# Substitutions in a minibinder against a NADAR family protein

The target is a NADAR family protein from Streptomycetaceae.

Target sequence: MTGAVPHRVEDRAVRSYWALSAADPAVHDQIRDTESGRDADELGGRVERRAHWHLKRLAVMRGLLEAKFTQHPALAEILLDTGDSRISYTGLSDSPFWRDIPDHRGRNWMGRLLELTRSELVIQRTLGPTDRSKQ

Starting binder: MERLTLREFFERARAAGYSHAYILPDYEDDDEETPVYVFFFSGADPSRMTPEIFRMPLDEIVAEVRELVRELFPGGLAFFHDEDGSFREV

Modelled complex:
């Protein structure tokens, strides 16, 4: 069972991710200025990567997702409503690293990072606010 | 040659202010004897550290992580990512 997350949330993170991945600052700005994650994904997939990007991509995407869901509480509720279900990312990217592809052909790291973000939100709501409110 | 030990990695995480650990197995890795794990830390800005990959048997990594969290992250927690998408405390 896969959870549903609005494309607008993923679009901004995808746009920022591809912009940050670009080696050329002018290409960075071009990707940032696209109107959608779809457009950013198409452009970003064709451009030269920053040096050592394969070492940084998980940390960068994780940070973008955490910031996004922190800034948009309504979207955080949608993410939390997926419960403990596996989240399958089937966005427009043709990246086997980021997307789920049937028969274990994709690694679904976007979905796994969303599951991580979901777990973080649960922890923050269970441990932090309860402890402070009891003071 | 420059690979960190798991302990050194956790010590860096403590110094950066993290308090929680997440252990995500790489389910698509082909090595049945020594699985690969990606580590994330939490409780601080996630961009302060790059995730690291460690290869070791499941029982060993769970036991070592449990000990490191207890020693280095007072009041901290460690979570293991299961195949069904959930996280469980270790």

All structures and changes in binding described here are computed predictions, not measurements.

## F40R

The starting design is our first baseline, the best design so far. Its Phe40, on strand 2, packs against target Leu58, Arg62, Trp109, Leu113 and Leu116. Computed for F40R: much weaker binding to the target.

No reliable bound structure emerges. This patch is mostly hydrophobic and already has a positive charge, so it probably accommodates arginine poorly.

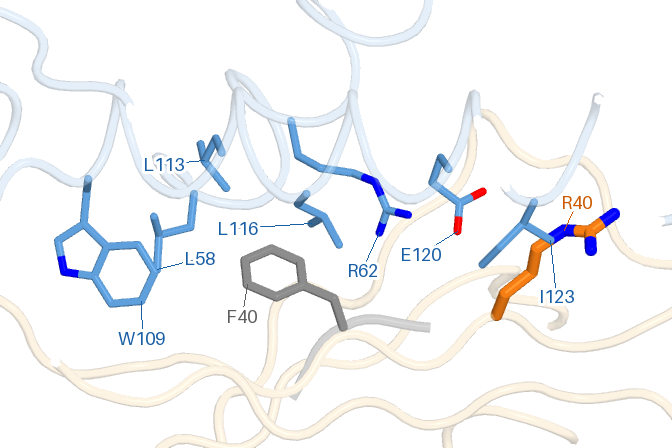
F40R overlaid on the baseline pose near target Leu58, Trp109 and Leu116, with the old side chain gray, the new one orange and target residues blue. Here and below, any dashes link polar atoms that lie close in one sampled model; the text follows the consensus of the predictions, so the two can differ.

## D26E

Binder Asp26, in a loop, forms a salt bridge with target Arg107. Under D26E, predicted affinity holds about steady.

The longer glutamate keeps the bridge and adds a hydrogen bond to target Trp109. Some packing disappears elsewhere, perhaps offsetting the gain, and the baseline stays.

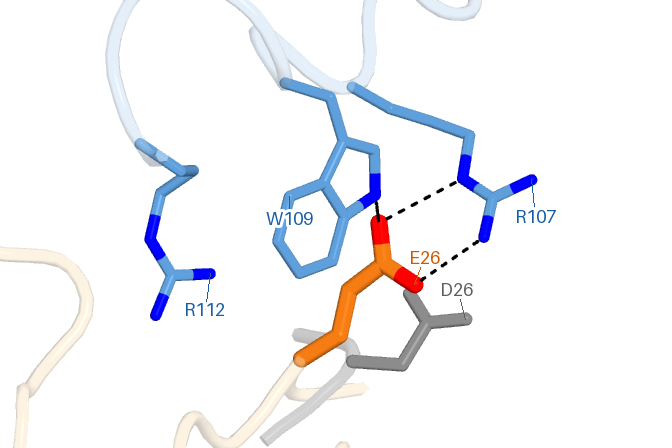
D26E beside target Arg107, Trp109 and Arg112.

## H20A

Binder His20, a loop residue, only grazes target Ile123. Once H20A is introduced, the design is predicted to bind more tightly, and it becomes the baseline.

Alanine makes no consistent target contact, so the contacts do not explain the gain. Removing a bulky polar group may let its neighbors settle.

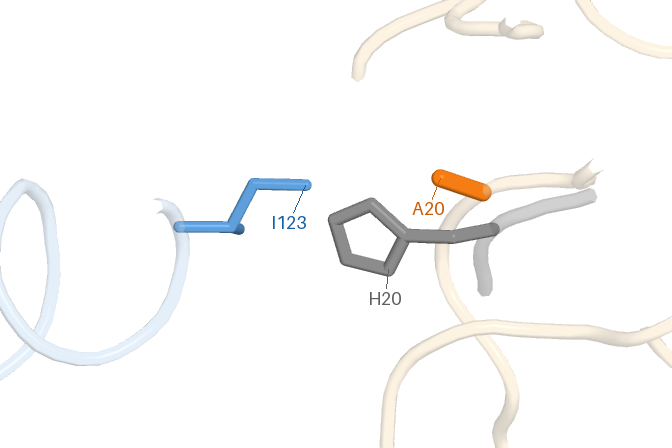
H20A near target Ile123.

## Y22R, F40T and G85H

Binder Tyr22, on strand 1, packs against target Leu116 and Ile123 and hydrogen-bonds to Glu120. Binder Phe40 covers target Leu58, Arg62, Leu113 and Leu116, and the backbone of binder Gly85 bonds to target Arg118. The candidate carrying Y22R, F40T and G85H falls far below the baseline in predicted binding.

It has no dependable docking arrangement. Losing two aromatic rings from the hydrophobic surface is a plausible cause, though the three effects cannot be separated.

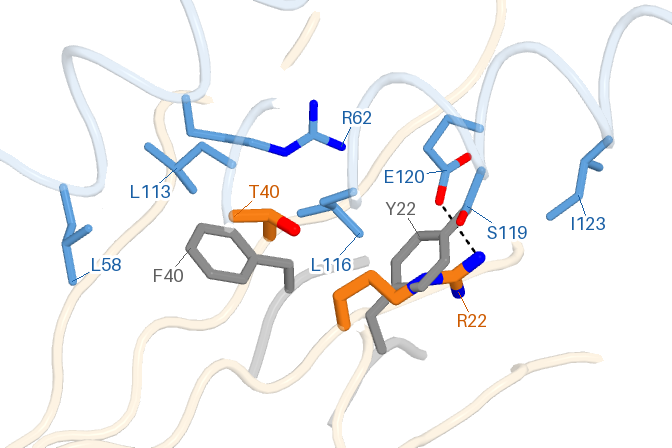
Y22R and F40T with target Leu58, Leu116 and Glu120.

## D26E, F41S and F87V

In the current baseline, binder Asp26 rests against target Trp109, and binder Phe41 skims target Arg62. Binder Phe87, on strand 5, packs against target Glu115, Leu116 and Ser119. Computed for D26E, F41S and F87V together: tighter binding. All three carry forward.

Glu26 forms a salt bridge with target Arg107 and both packs against and hydrogen-bonds to Trp109, while Ser41 and Val87 make only light contact. The binder also shifts. Its Phe39 now occupies the hydrophobic patch that Phe40 covered, its Tyr37 reaches target Leu58, and its Leu24 gains target Arg112 and Leu116. This reseating may explain the improvement, but no single substitution can take the credit; D26E alone was neutral earlier.

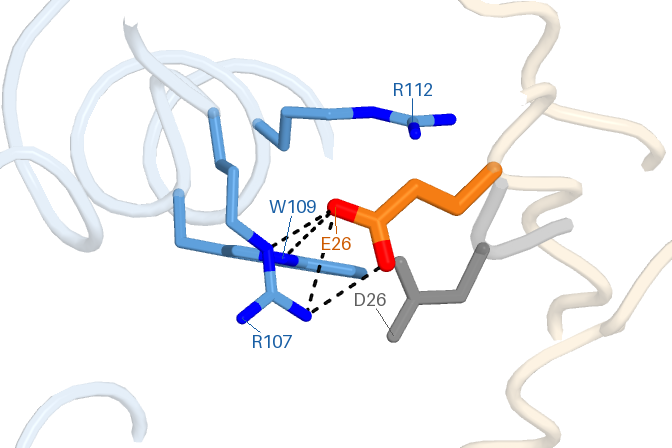
D26E with target Arg107, Trp109 and Arg112.

## Y22H

Binder Tyr22 now lies against target Leu116 and hydrogen-bonds to Glu120. Under Y22H, predicted affinity goes down, and the baseline keeps tyrosine.

Histidine retains the packing but loses the hydrogen bond, probably because it cannot reach as far as the tyrosine hydroxyl.

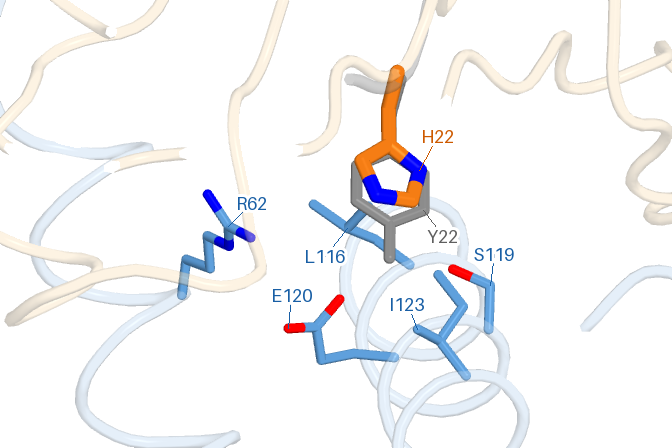
Y22H near target Leu116 and Glu120.

## Y22S, F39L and F79V

Binder Tyr22 contacts target Leu116 and Glu120, while binder Phe39 packs against target Leu58, Trp109, Leu113 and Leu116. Binder Phe79, on strand 4, meets target Ile123. Once Y22S, F39L and F79V are introduced, the design is expected to be a much weaker binder.

The complex cannot be modelled with confidence. Three rings give way to smaller side chains, which likely leaves too little surface to bury.

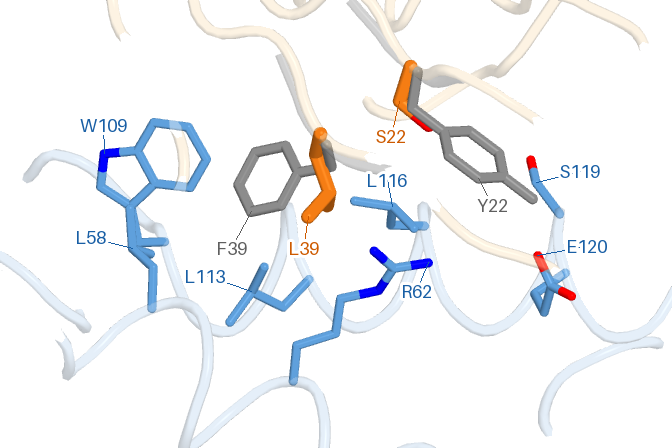
F39L and Y22S overlaid on the baseline pose near target Trp109, Leu116 and Glu120.

## E26L

Binder Glu26 pairs with target Arg107 and both hydrogen-bonds to and packs against Trp109. The candidate carrying E26L badly underperforms the baseline in predicted binding.

No convincing bound pose remains. Leucine could pack against an indole ring but offers neither a charge nor a hydrogen-bond acceptor, suggesting that the carboxylate is what matters here.

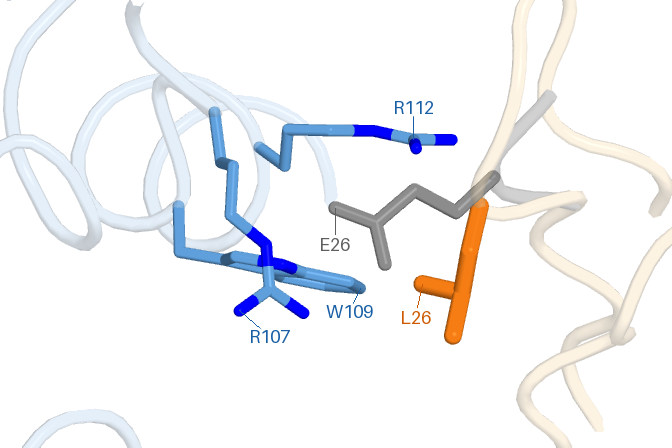
E26L overlaid on the baseline pose beside target Arg107 and Trp109.

## F39I

Binder Phe39, on strand 2, spans target Leu58, Trp109, Leu113 and Leu116. Computed for F39I: much weaker binding.

Isoleucine keeps only Leu116 of these and picks up target Arg62. Binder Tyr37 also loses its hydrogen bond to target Arg107. Hydrophobicity alone seems insufficient: the short, branched side chain cannot cover what the flat ring does.

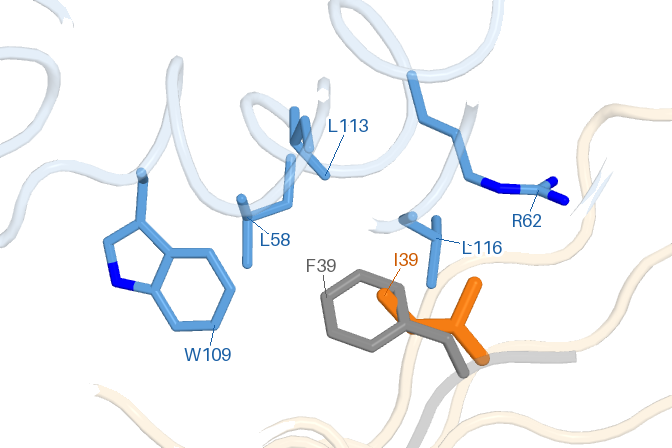
F39I among target Leu58, Arg62, Trp109 and Leu116.

## P25Q

The backbone of binder Pro25, on strand 1, hydrogen-bonds to target Arg112. Under P25Q, predicted affinity drops sharply.

Glutamine only brushes Arg112. Neighboring binder Glu26 gains a salt bridge to that arginine but loses its hold on target Trp109. Proline's rigidity probably sets the backbone geometry for this whole segment.

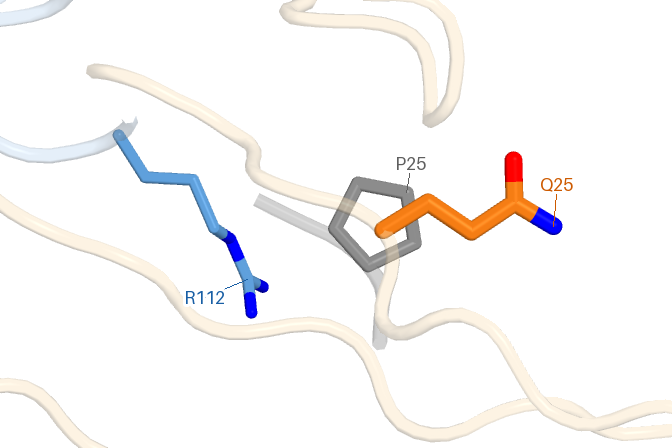
P25Q next to target Arg112.

## F39H

Binder Phe39 sits against the nonpolar side chains of target Leu58, Trp109, Leu113 and Leu116. Once F39H is introduced, the modelled binder becomes far weaker.

Histidine loses all four contacts and merely grazes target Arg62. It is aromatic, but smaller and more polar. Together with F39I, this suggests that the site needs both the size and the hydrophobicity of phenylalanine.

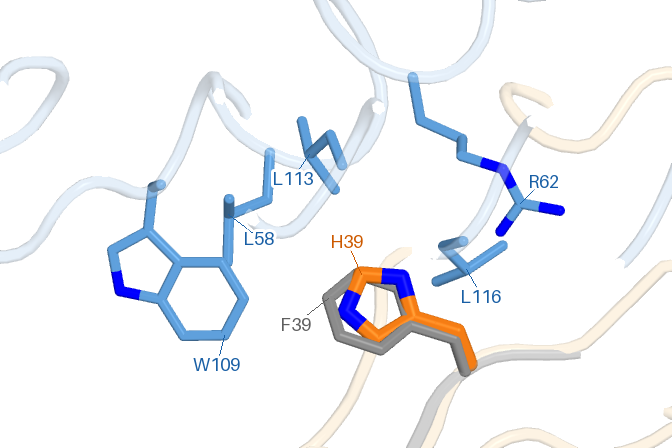
F39H with target Leu58, Arg62, Trp109 and Leu116.

## E26S, L77H and F79W

Binder Glu26 engages target Arg107 and Trp109. On strand 4, binder Leu77 packs against target Ile123 and Leu127, and binder Phe79 against Ile123. The candidate carrying E26S, L77H and F79W trails the baseline by a wide margin in predicted binding.

Ser26 hardly reaches its partners and His77 keeps only a faint contact with Leu127, whereas Trp79 still packs against Ile123. The lost salt bridge and lost nonpolar packing may both contribute.

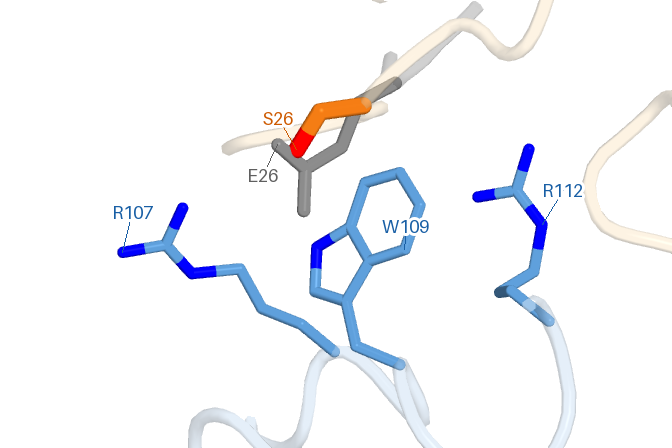
E26S near target Arg107 and Trp109.

## Y37N, F40Q and F79Y

Binder Tyr37, on strand 2, packs against target Leu58 and Trp109 and hydrogen-bonds to Arg107. Binder Phe40 bonds to target Arg62 through its backbone, and binder Phe79 touches target Ile123. Computed for Y37N, F40Q and F79Y: far weaker binding.

The binder's placement becomes uncertain. Asparagine is probably too short to do both of tyrosine's jobs, although the other substitutions may share the blame.

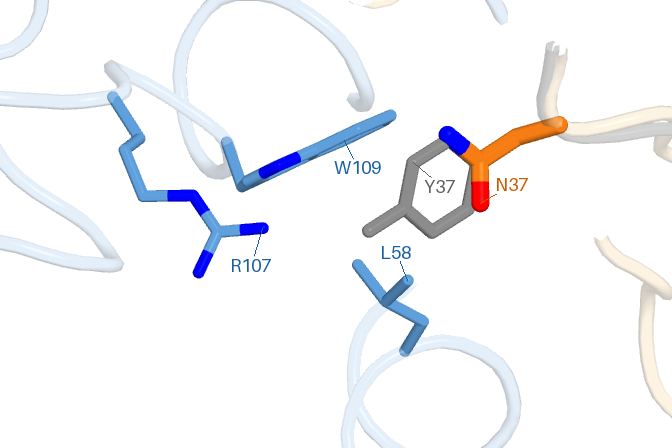
Y37N overlaid on the baseline pose near target Leu58, Arg107 and Trp109.

## Y37Q, M49E and E83D

Binder Tyr37 contacts target Leu58, Arg107 and Trp109. In the binder's loops, Met49 lightly touches target Ala59, and the Glu83 backbone bonds to target Arg86. Under Y37Q, M49E and E83D, predicted affinity falls steeply.

No trustworthy complex results. Losing the Tyr37 ring is common to this candidate and the previous one, making it a suspect, but neither isolates it.

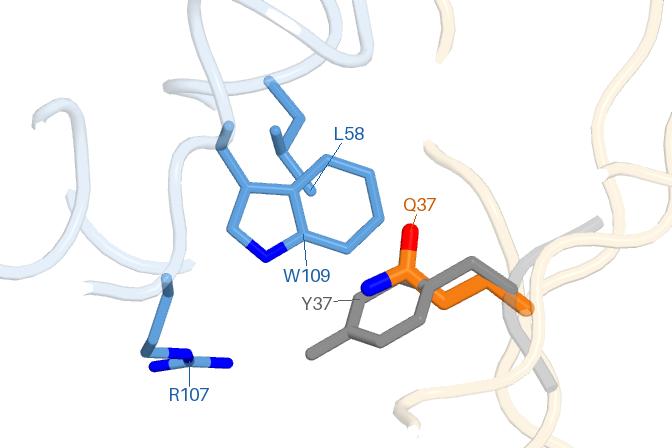
Y37Q overlaid on the baseline pose beside target Leu58, Arg107 and Trp109.

## F39W, P46R and F79D

Binder Phe39 fills the patch around target Leu58 and Trp109. Binder Pro46, in a loop, packs against target Arg62 and Glu66, and binder Phe79 against target Ile123. Once F39W, P46R and F79D are introduced, the design is predicted to bind much more weakly.

It finds no clear position on the target. Tryptophan may be too large, arginine may repel Arg62, and aspartate puts a charge against a hydrocarbon side chain. Any of these could be responsible.

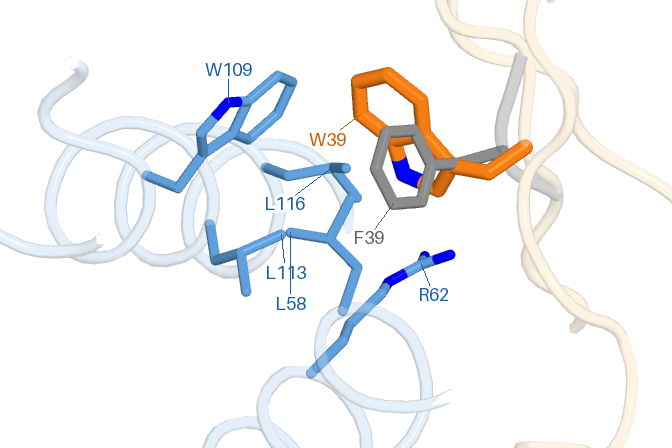
F39W overlaid on the baseline pose among target Leu58, Trp109, Leu113 and Leu116.

## E26S, F39L and V87R

Binder Glu26 holds target Arg107 and Trp109, binder Phe39 covers the hydrophobic patch, and binder Val87 just reaches target Ser119. The candidate carrying E26S, F39L and V87R falls well short of the baseline in predicted binding.

Ser26 and Arg87 make only glancing contacts, and Leu39 makes none consistently. The binder shifts, bringing its Val38 and Phe40 against target Trp109, as in the starting design. Weakening two anchors together probably destabilizes the baseline's arrangement.

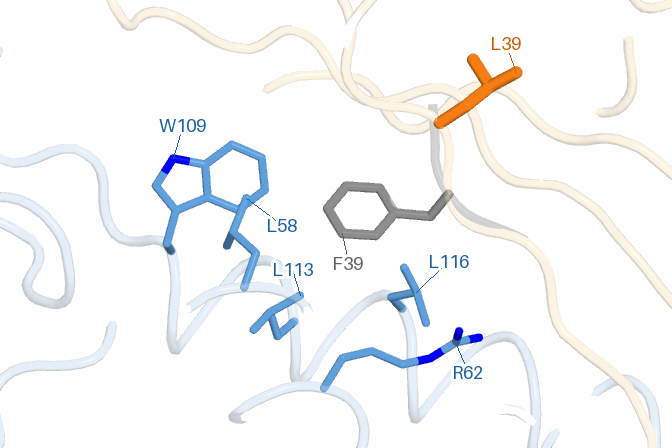
F39L near target Leu58, Trp109, Leu113 and Leu116.

## S42T

The backbone of binder Ser42, in a loop, hydrogen-bonds to target Glu120. Computed for S42T: essentially unaltered binding, so serine stays.

Threonine keeps that bond and adds another to Glu120, while binder Leu77 loses its packing against target Ile123. The two changes may cancel.

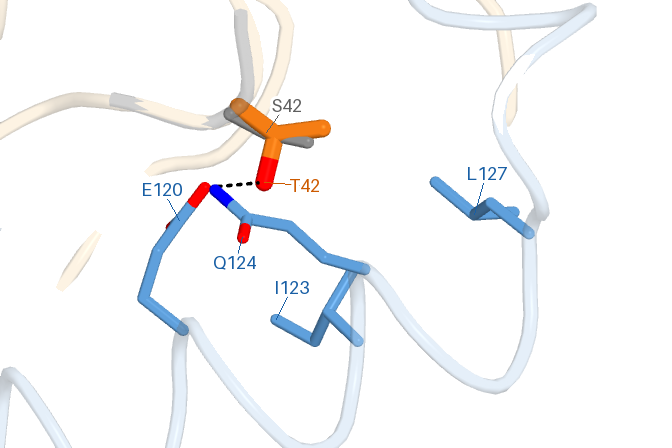
S42T beside target Glu120 and Ile123.

## L24E

Binder Leu24, on strand 1, packs against target Trp109, Arg112 and Leu116. Under L24E, predicted affinity goes down markedly.

The bound structure can no longer be assigned reliably. Although an arginine is close, the site is largely nonpolar, and burying a carboxylate probably costs more than a salt bridge could repay.

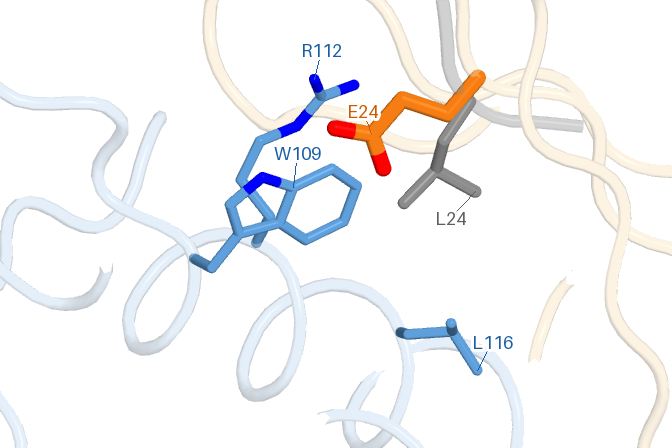
L24E overlaid on the baseline pose near target Trp109, Arg112 and Leu116.

## D84N

Binder Asp84, in a loop, makes only marginal contact with target Arg86. Once D84N is introduced, the design becomes a weaker binder in the prediction and is set aside.

Asparagine's contact is just as faint, but neighboring binder Glu83 loses its backbone hydrogen bond to Arg86. The negative charge may help hold this loop near the arginine.

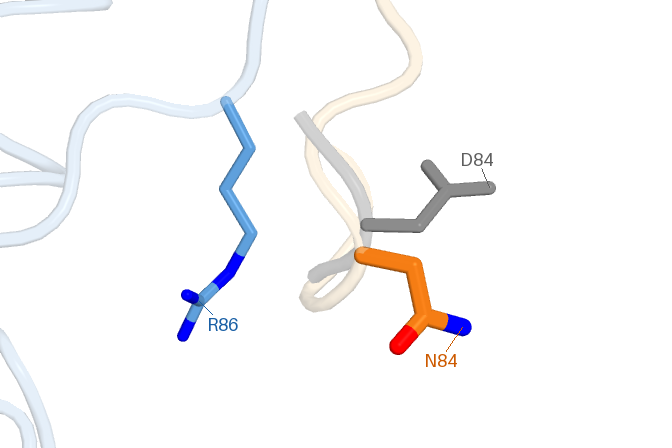
D84N next to target Arg86.

## What this target favors

The best design carries H20A, D26E, F41S and F87V, and is predicted to bind far better than the starting design.

Final binder: MERLTLREFFERARAAGYSAAYILPEYEDDDEETPVYVFFSSGADPSRMTPEIFRMPLDEIVAEVRELVRELFPGGLAFFHDEDGSVREV

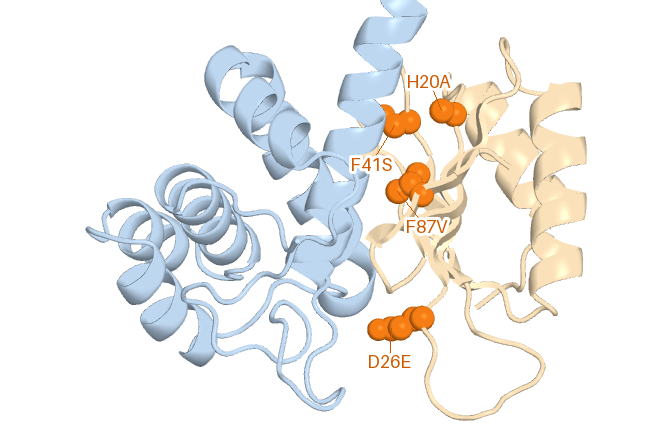
The whole final complex, with the target pale blue, the binder pale orange and side chains that differ from the start as orange spheres.

The predictions favor nonpolar coverage of target Leu58, Trp109, Leu113 and Leu116. In the final pose, binder Phe39 supplies it, flanked by Leu24 and Tyr37. Binder Leu77 and Phe79 extend the packing to target Ile123. The evidence for positions 37, 77 and 79 is less direct, since they change only in combinations.

Around this core, the predictions favor an acidic side chain at binder position 26, where glutamate reaches both target Arg107 and Trp109. They also favor binder Pro25 beside target Arg112, Tyr22 reaching target Glu120, and Asp84 near target Arg86. Binder position 42 accepts serine or threonine, and the best design has small residues at 20, 41 and 87.

The substitutions to avoid, on these predictions, put charge into the hydrophobic patch, make the central ring smaller or more polar, remove the proline at 25, or strip the acidic groups that face the target's arginines.